Side-chain replacements in a minibinder against the Anoplura adipose-secreted signaling protein

A phenylalanine in a loop of the adipose-secreted signaling protein from Anoplura meets a cluster of aromatic side chains on the starting design, a helical minibinder of 92 residues. All structures and outcomes described here come from computational prediction, and none has been measured in a laboratory.

Target sequence: MCASTVKKGHVNFGSENFVPKDNTITIRQTSPGQVQIGLGFLRYQHTYSISIDIPKFYFMGYELESILDAAEKSEPNVNCKIVNISEKENTYEITVEFHANKERLLKEELTLSLENNDNLTIEFIARVLGPGKGTPLLKNGIKCIGVSRDELSDT

Starting binder sequence: SRREELMREFGISEKDFDELERLFFRFIVKVVRGGEENEQEAQEAYMDFMQILYEKFSPKELREFYRLFLQYFEREYAGEIRRVEAEAAAAQ

That target residue, Phe18, touches binder Phe24, Phe27 and Ile28 in helix 2. Binder helix 3 covers target Phe41 and Arg127, both in strands, while helix 4 reaches the target's loops. Each mutant is made from the reference, the best design so far, and is discarded unless it improves on it. All replacements are in the binder.

F27R+E39K+Q40Y+Q51N is predicted to be strongly deleterious. It gives up the Phe27 ring against target Phe18 and Pro20 and shortens Gln51, which hydrogen-bonds to target Arg127. These changes may outweigh any relief from removing the negative charge near target Asp22, but no reliable binding mode emerges and their effects cannot be separated.

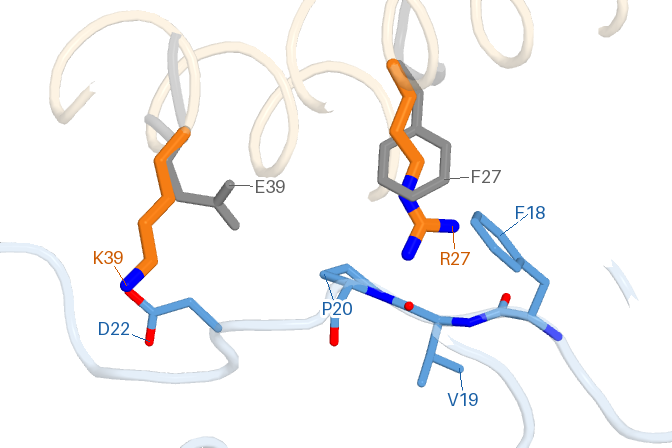
F27R and E39K, overlaid on the reference pose near target Phe18, Val19, Pro20 and Asp22, with old side chains gray, new ones orange and target residues blue. Here and below, any dashes link polar atoms that lie close in one sampled model; only those that persist from model to model count as bonds in the text.

Y54F+E74Q is predicted to bind more weakly. In the reference, Tyr54 lies against target Phe41, Leu129 and Pro136, and Glu74 against target Phe13. Removing a hydroxyl and a charge leaves the placement uncertain, for reasons these contacts do not reveal.

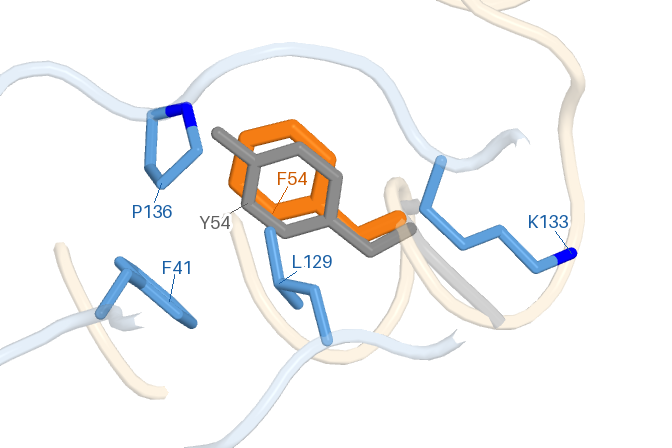
Y54F beside target Phe41, Leu129, Lys133 and Pro136.

E55D is predicted to be beneficial and becomes the reference. Glu55, in helix 3, only grazes target Lys133, whereas the shorter aspartate forms a salt bridge with target Arg104. That pairing appears to outweigh the loss of the hydrogen bond from binder Gln51 to target Arg127.

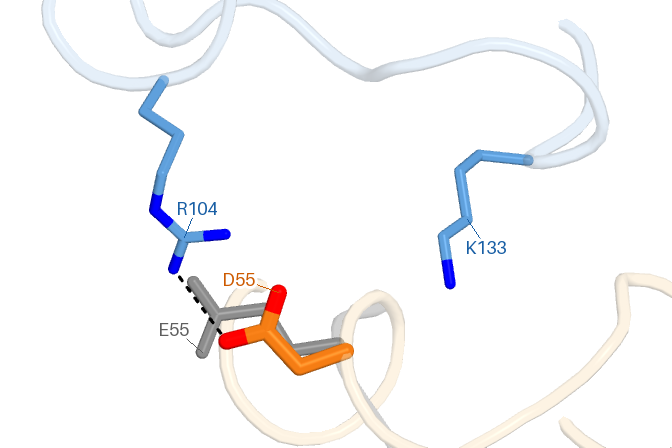
E55D with target Arg104 and Lys133.

I28V+F73Y is predicted to be neutral, so the reference stands. Valine surrenders most of isoleucine's contact with target Val11, Phe13 and Phe18, while Tyr73 still rests on Phe13. This packing may be dispensable, or the replacements may offset each other.

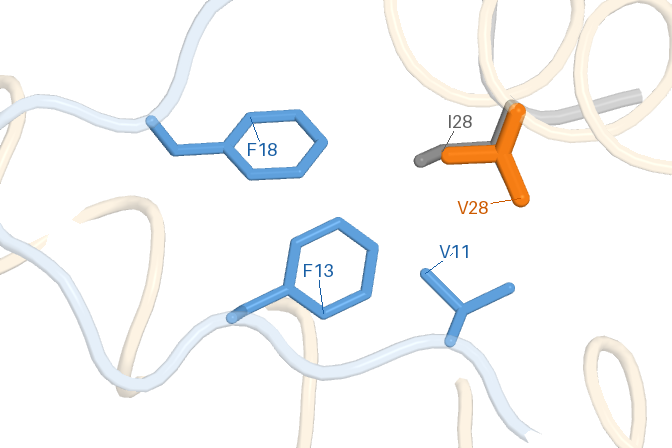
I28V near target Val11, Phe13 and Phe18.

Q43E+D55E is predicted to bind worse. Glu43 turns a hydrogen bond with target Lys139 into a salt bridge, and Glu55 keeps the bridge to target Arg104. However, binder Tyr54 and Pro59 lose their contacts with target Lys133, which may cost more than the added charge pair provides.

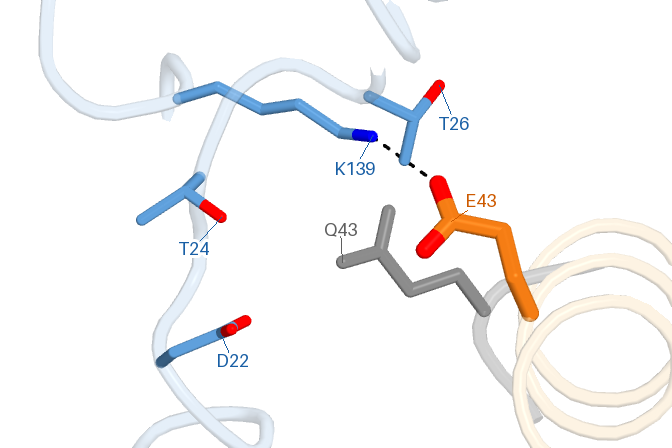
Q43E among target Asp22, Thr24, Thr26 and Lys139.

For Q40H+D48Q, the predicted effect is severely damaging, and the complex has no dependable arrangement. In the reference, Gln40 touches target Arg28 and Asp48 pairs with target Arg127. Neutralizing Asp48 is a plausible cause, although it is never tested alone.

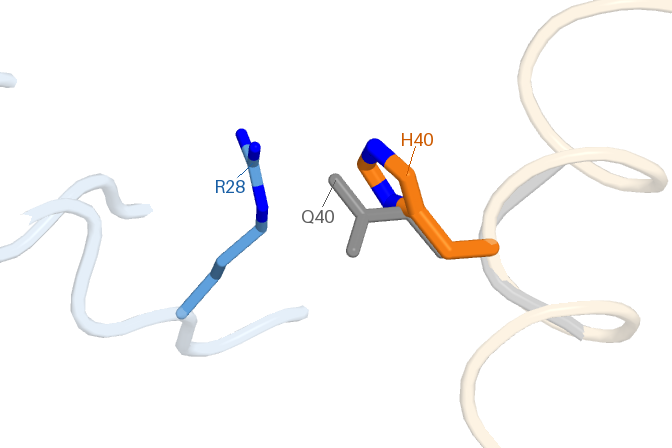
Q40H, overlaid on the reference pose next to target Arg28.

F24L+M47L+D55N+E85H is predicted to bind far more weakly. It alters Phe24 against target Phe13 and Phe18, Met47 against target Phe41 and Arg127, and Glu85 at the backbone of target Val11. It also removes the charge that pairs with target Arg104. With the binder's position unresolved, no single replacement can be blamed.

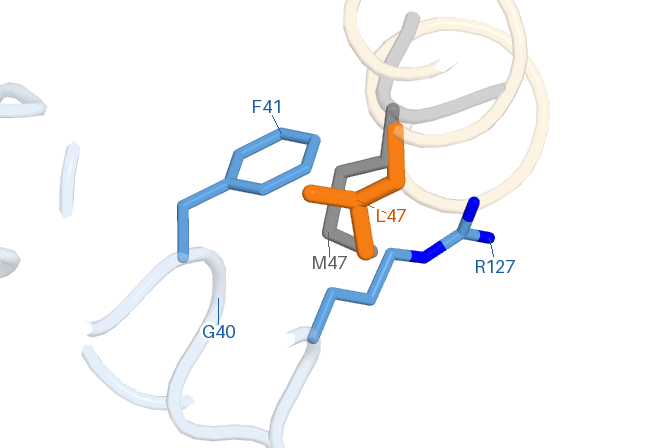
M47L, overlaid on the reference pose by target Gly40, Phe41 and Arg127.

F27Y+V32T is predicted to be advantageous, and both replacements are carried forward. Tyr27 preserves ring packing on target Phe18 and Pro20 and adds a hydrogen bond to the backbone of target Lys21, which binder Val31 now also touches. Thr32 makes no lasting contact, and a few contacts with target Phe18 and Val11 lapse elsewhere. The new bond is the likelier source of the gain, though it is not isolated.

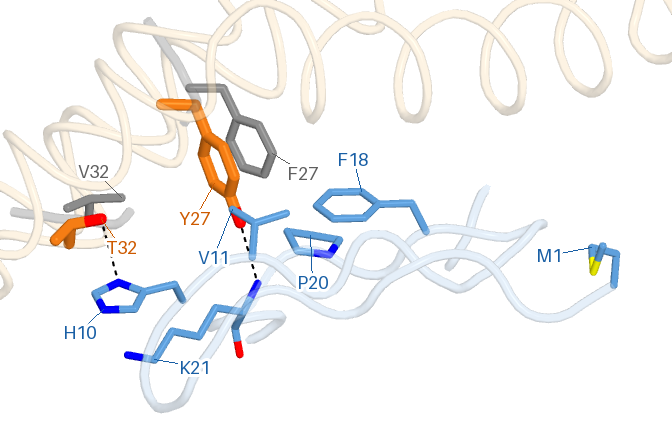
F27Y and V32T with target Val11, Phe18, Pro20 and Lys21.

Y27I is predicted to be deleterious. Isoleucine still reaches target Phe18 but loses Pro20 and the bond to Lys21, and binder Val31 also parts from Lys21. A flat ring seems to span this loop better than a short, branched side chain.

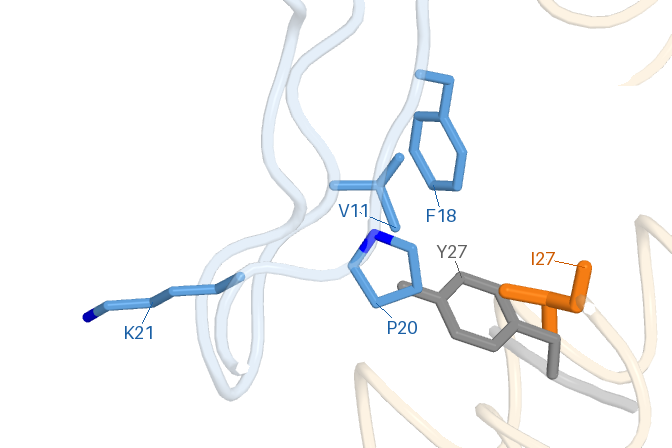
Y27I facing target Phe18, Pro20 and Lys21.

Y54F+F57L is predicted to bind much worse, with no trustworthy pose. Phe57, in a binder loop, has no persistent target contact to lose. Both mutants containing Y54F fare poorly, which suggests a need for tyrosine. However, Tyr54 bonds to target Lys133 through its backbone, so the hydroxyl's role remains unexplained.

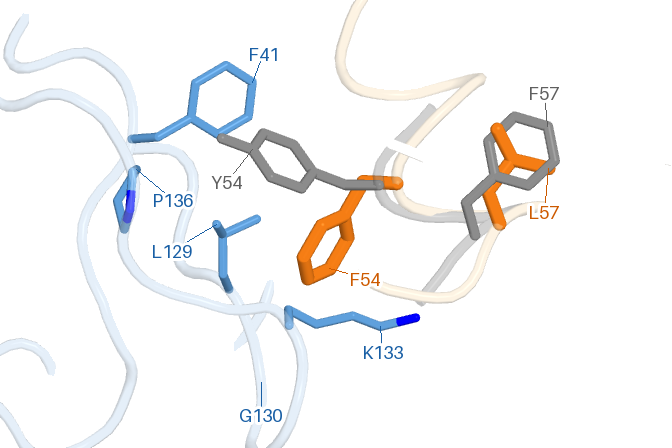
Y54F and F57L, overlaid on the reference pose near target Phe41, Leu129, Lys133 and Pro136.

Q51E is predicted to bind more weakly. Glutamate stays against target Phe41 and gains a salt bridge with target Arg127, while binder Tyr46 gains a bond to the backbone of target Phe18. Binder Phe24 loses its packing on Phe18, but the contacts do not clearly account for the decline.

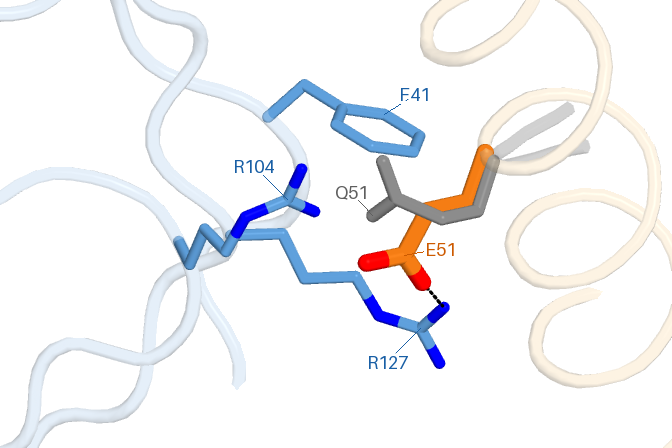
Q51E with target Phe41, Arg104 and Arg127.

T32V+Q40F+D55E+P59N is predicted to be highly damaging. Val32 only brushes target Val11, Phe40 remains against target Arg28, and Asn59 bonds to the backbone of target Thr135. The binder shifts, however, losing both the salt bridge from position 55 to target Arg104 and the bond from Tyr27 to target Lys21. Those losses probably outweigh the new contacts.

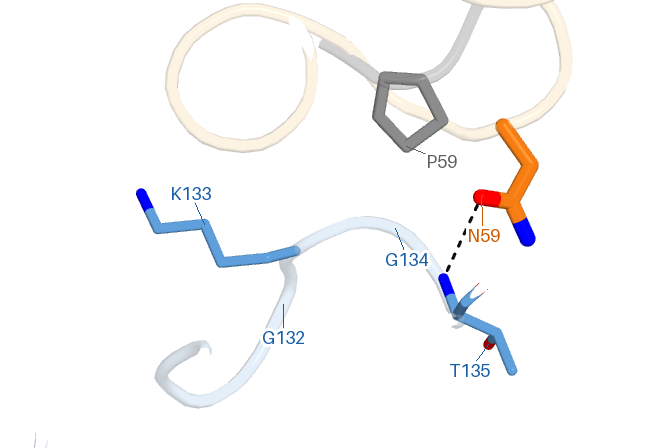
P59N along target Gly132, Lys133, Gly134 and Thr135.

Y27F+V31N+M47L+Q51E is predicted to bind more tightly and becomes the reference. Where Val31 only touched target Lys21, Asn31 hydrogen-bonds to the backbone of target Asn17, Val19 and Lys21 as the binder repositions. An amide can both donate and accept hydrogen bonds, which suits exposed loop backbone and may make up for the lost Tyr27 hydroxyl. Phe27 covers target Phe18, Val19 and Pro20, Leu47 fits against target Gly40, Phe41 and Arg127, and Glu51 pairs with Arg127. Credit belongs to the combination, particularly since Q51E alone is unfavorable in the preceding reference.

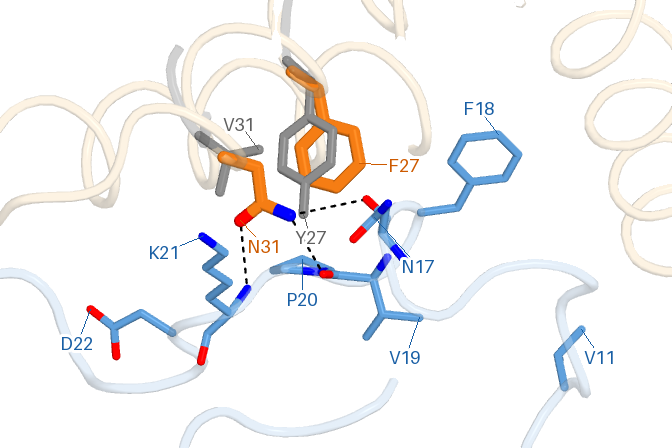
V31N and Y27F along the target loop from Asn17 to Asp22.

L70Y is predicted to be markedly deleterious. Leu70, in helix 4, sits against target Phe13 and Phe18, whereas tyrosine contacts Ser15 and Phe18. The binder moves, Ile28 leaves Phe18, and Asn31 loses its bonds to target Asn17 and Val19. The larger side chain apparently disturbs the fit of the loop against helix 2.

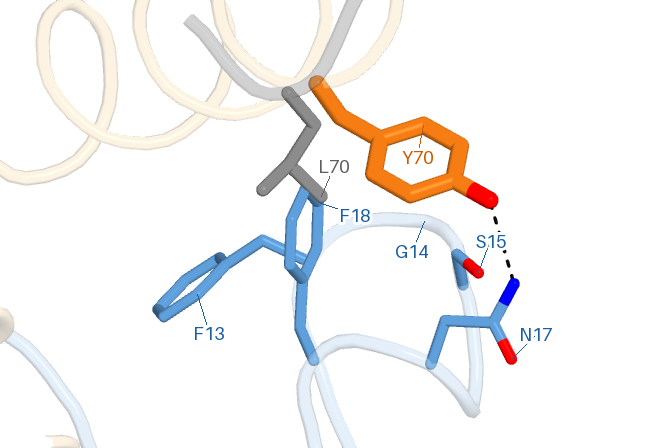
L70Y beside target Phe13, Ser15, Asn17 and Phe18.

N31A+L47M+D55E+P59N is predicted to bind far worse. Alanine cannot supply the side-chain hydrogen bonds of Asn31 and loses hold of the target loop. In the altered pose, Met47 keeps similar packing, Glu55 switches from target Arg104 to Lys133, and Asn59 bonds to target Thr135. The result is consistent with an important role for Asn31, although the other replacements may contribute.

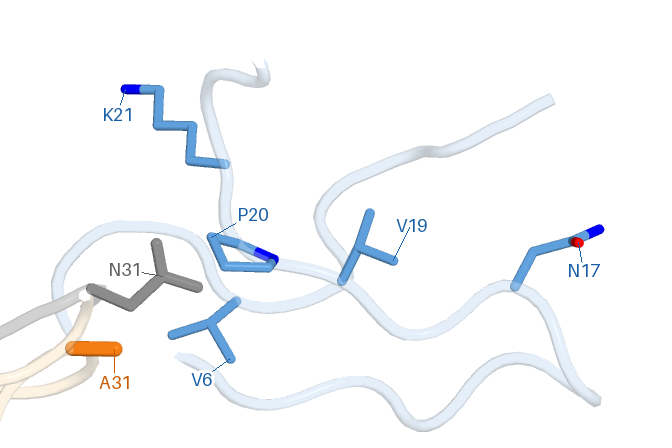
N31A opposite target Asn17, Val19, Pro20 and Lys21.

R63Q is predicted to be tolerated, with no appreciable change, and is not retained. Arg63, in helix 4, makes no stable target contact, and glutamine merely skims target Gly9, so the position appears peripheral.

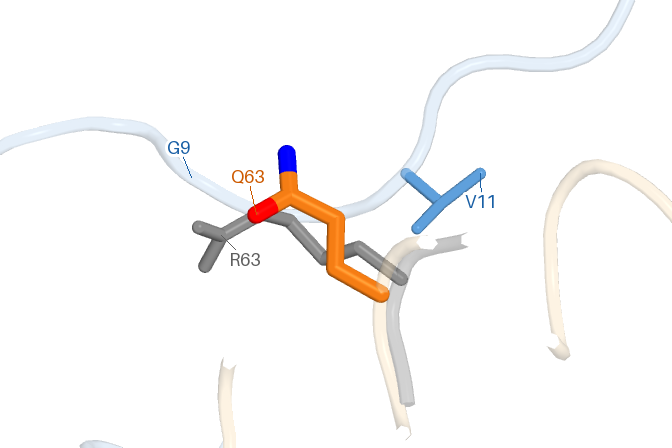
R63Q near target Gly9 and Val11.

The best design overall is the reference established by Y27F+V31N+M47L+Q51E. It differs from the start by V31N+V32T+M47L+Q51E+E55D, has a confidently modelled interface and is predicted to bind far better.

Final binder sequence: SRREELMREFGISEKDFDELERLFFRFIVKNTRGGEENEQEAQEAYLDFMEILYDKFSPKELREFYRLFLQYFEREYAGEIRRVEAEAAAAQ

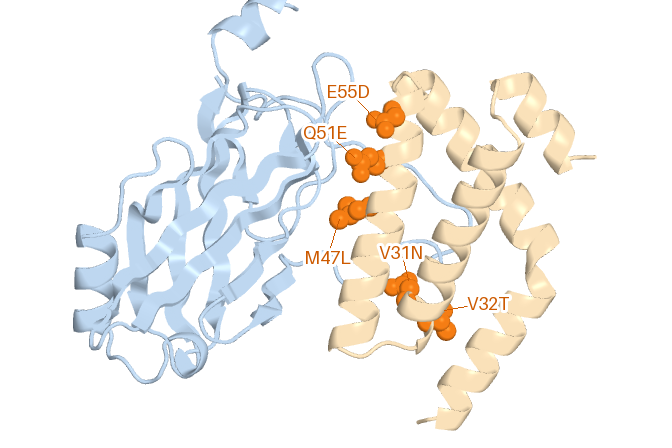
The final complex, with the target pale blue, the binder pale orange and side chains that differ from the start shown as orange spheres.

The predictions favor a binder that holds the target's Phe18 loop with both nonpolar packing and hydrogen bonds to its backbone. An aromatic ring at binder position 27 covers target Phe18 and Pro20, asparagine at 31 engages the backbone, and Phe24 and Leu70 flank Phe18. Isoleucine at 27 and tyrosine at 70 are each disfavored on their own.

On helix 3, the favored design places Leu47, Met50 and Tyr54 against target Phe41 and acidic side chains against the nearby arginines: Glu44, Asp48 and Glu51 at Arg127, and Asp55 at Arg104. Aspartate is preferred to glutamate at 55, while the evidence for keeping Asp48 and Tyr54 comes only from combined replacements. The predictions argue against adding salt bridges for their own sake, since a new charge pair can accompany weaker predicted binding when contacts with the target's loops are lost.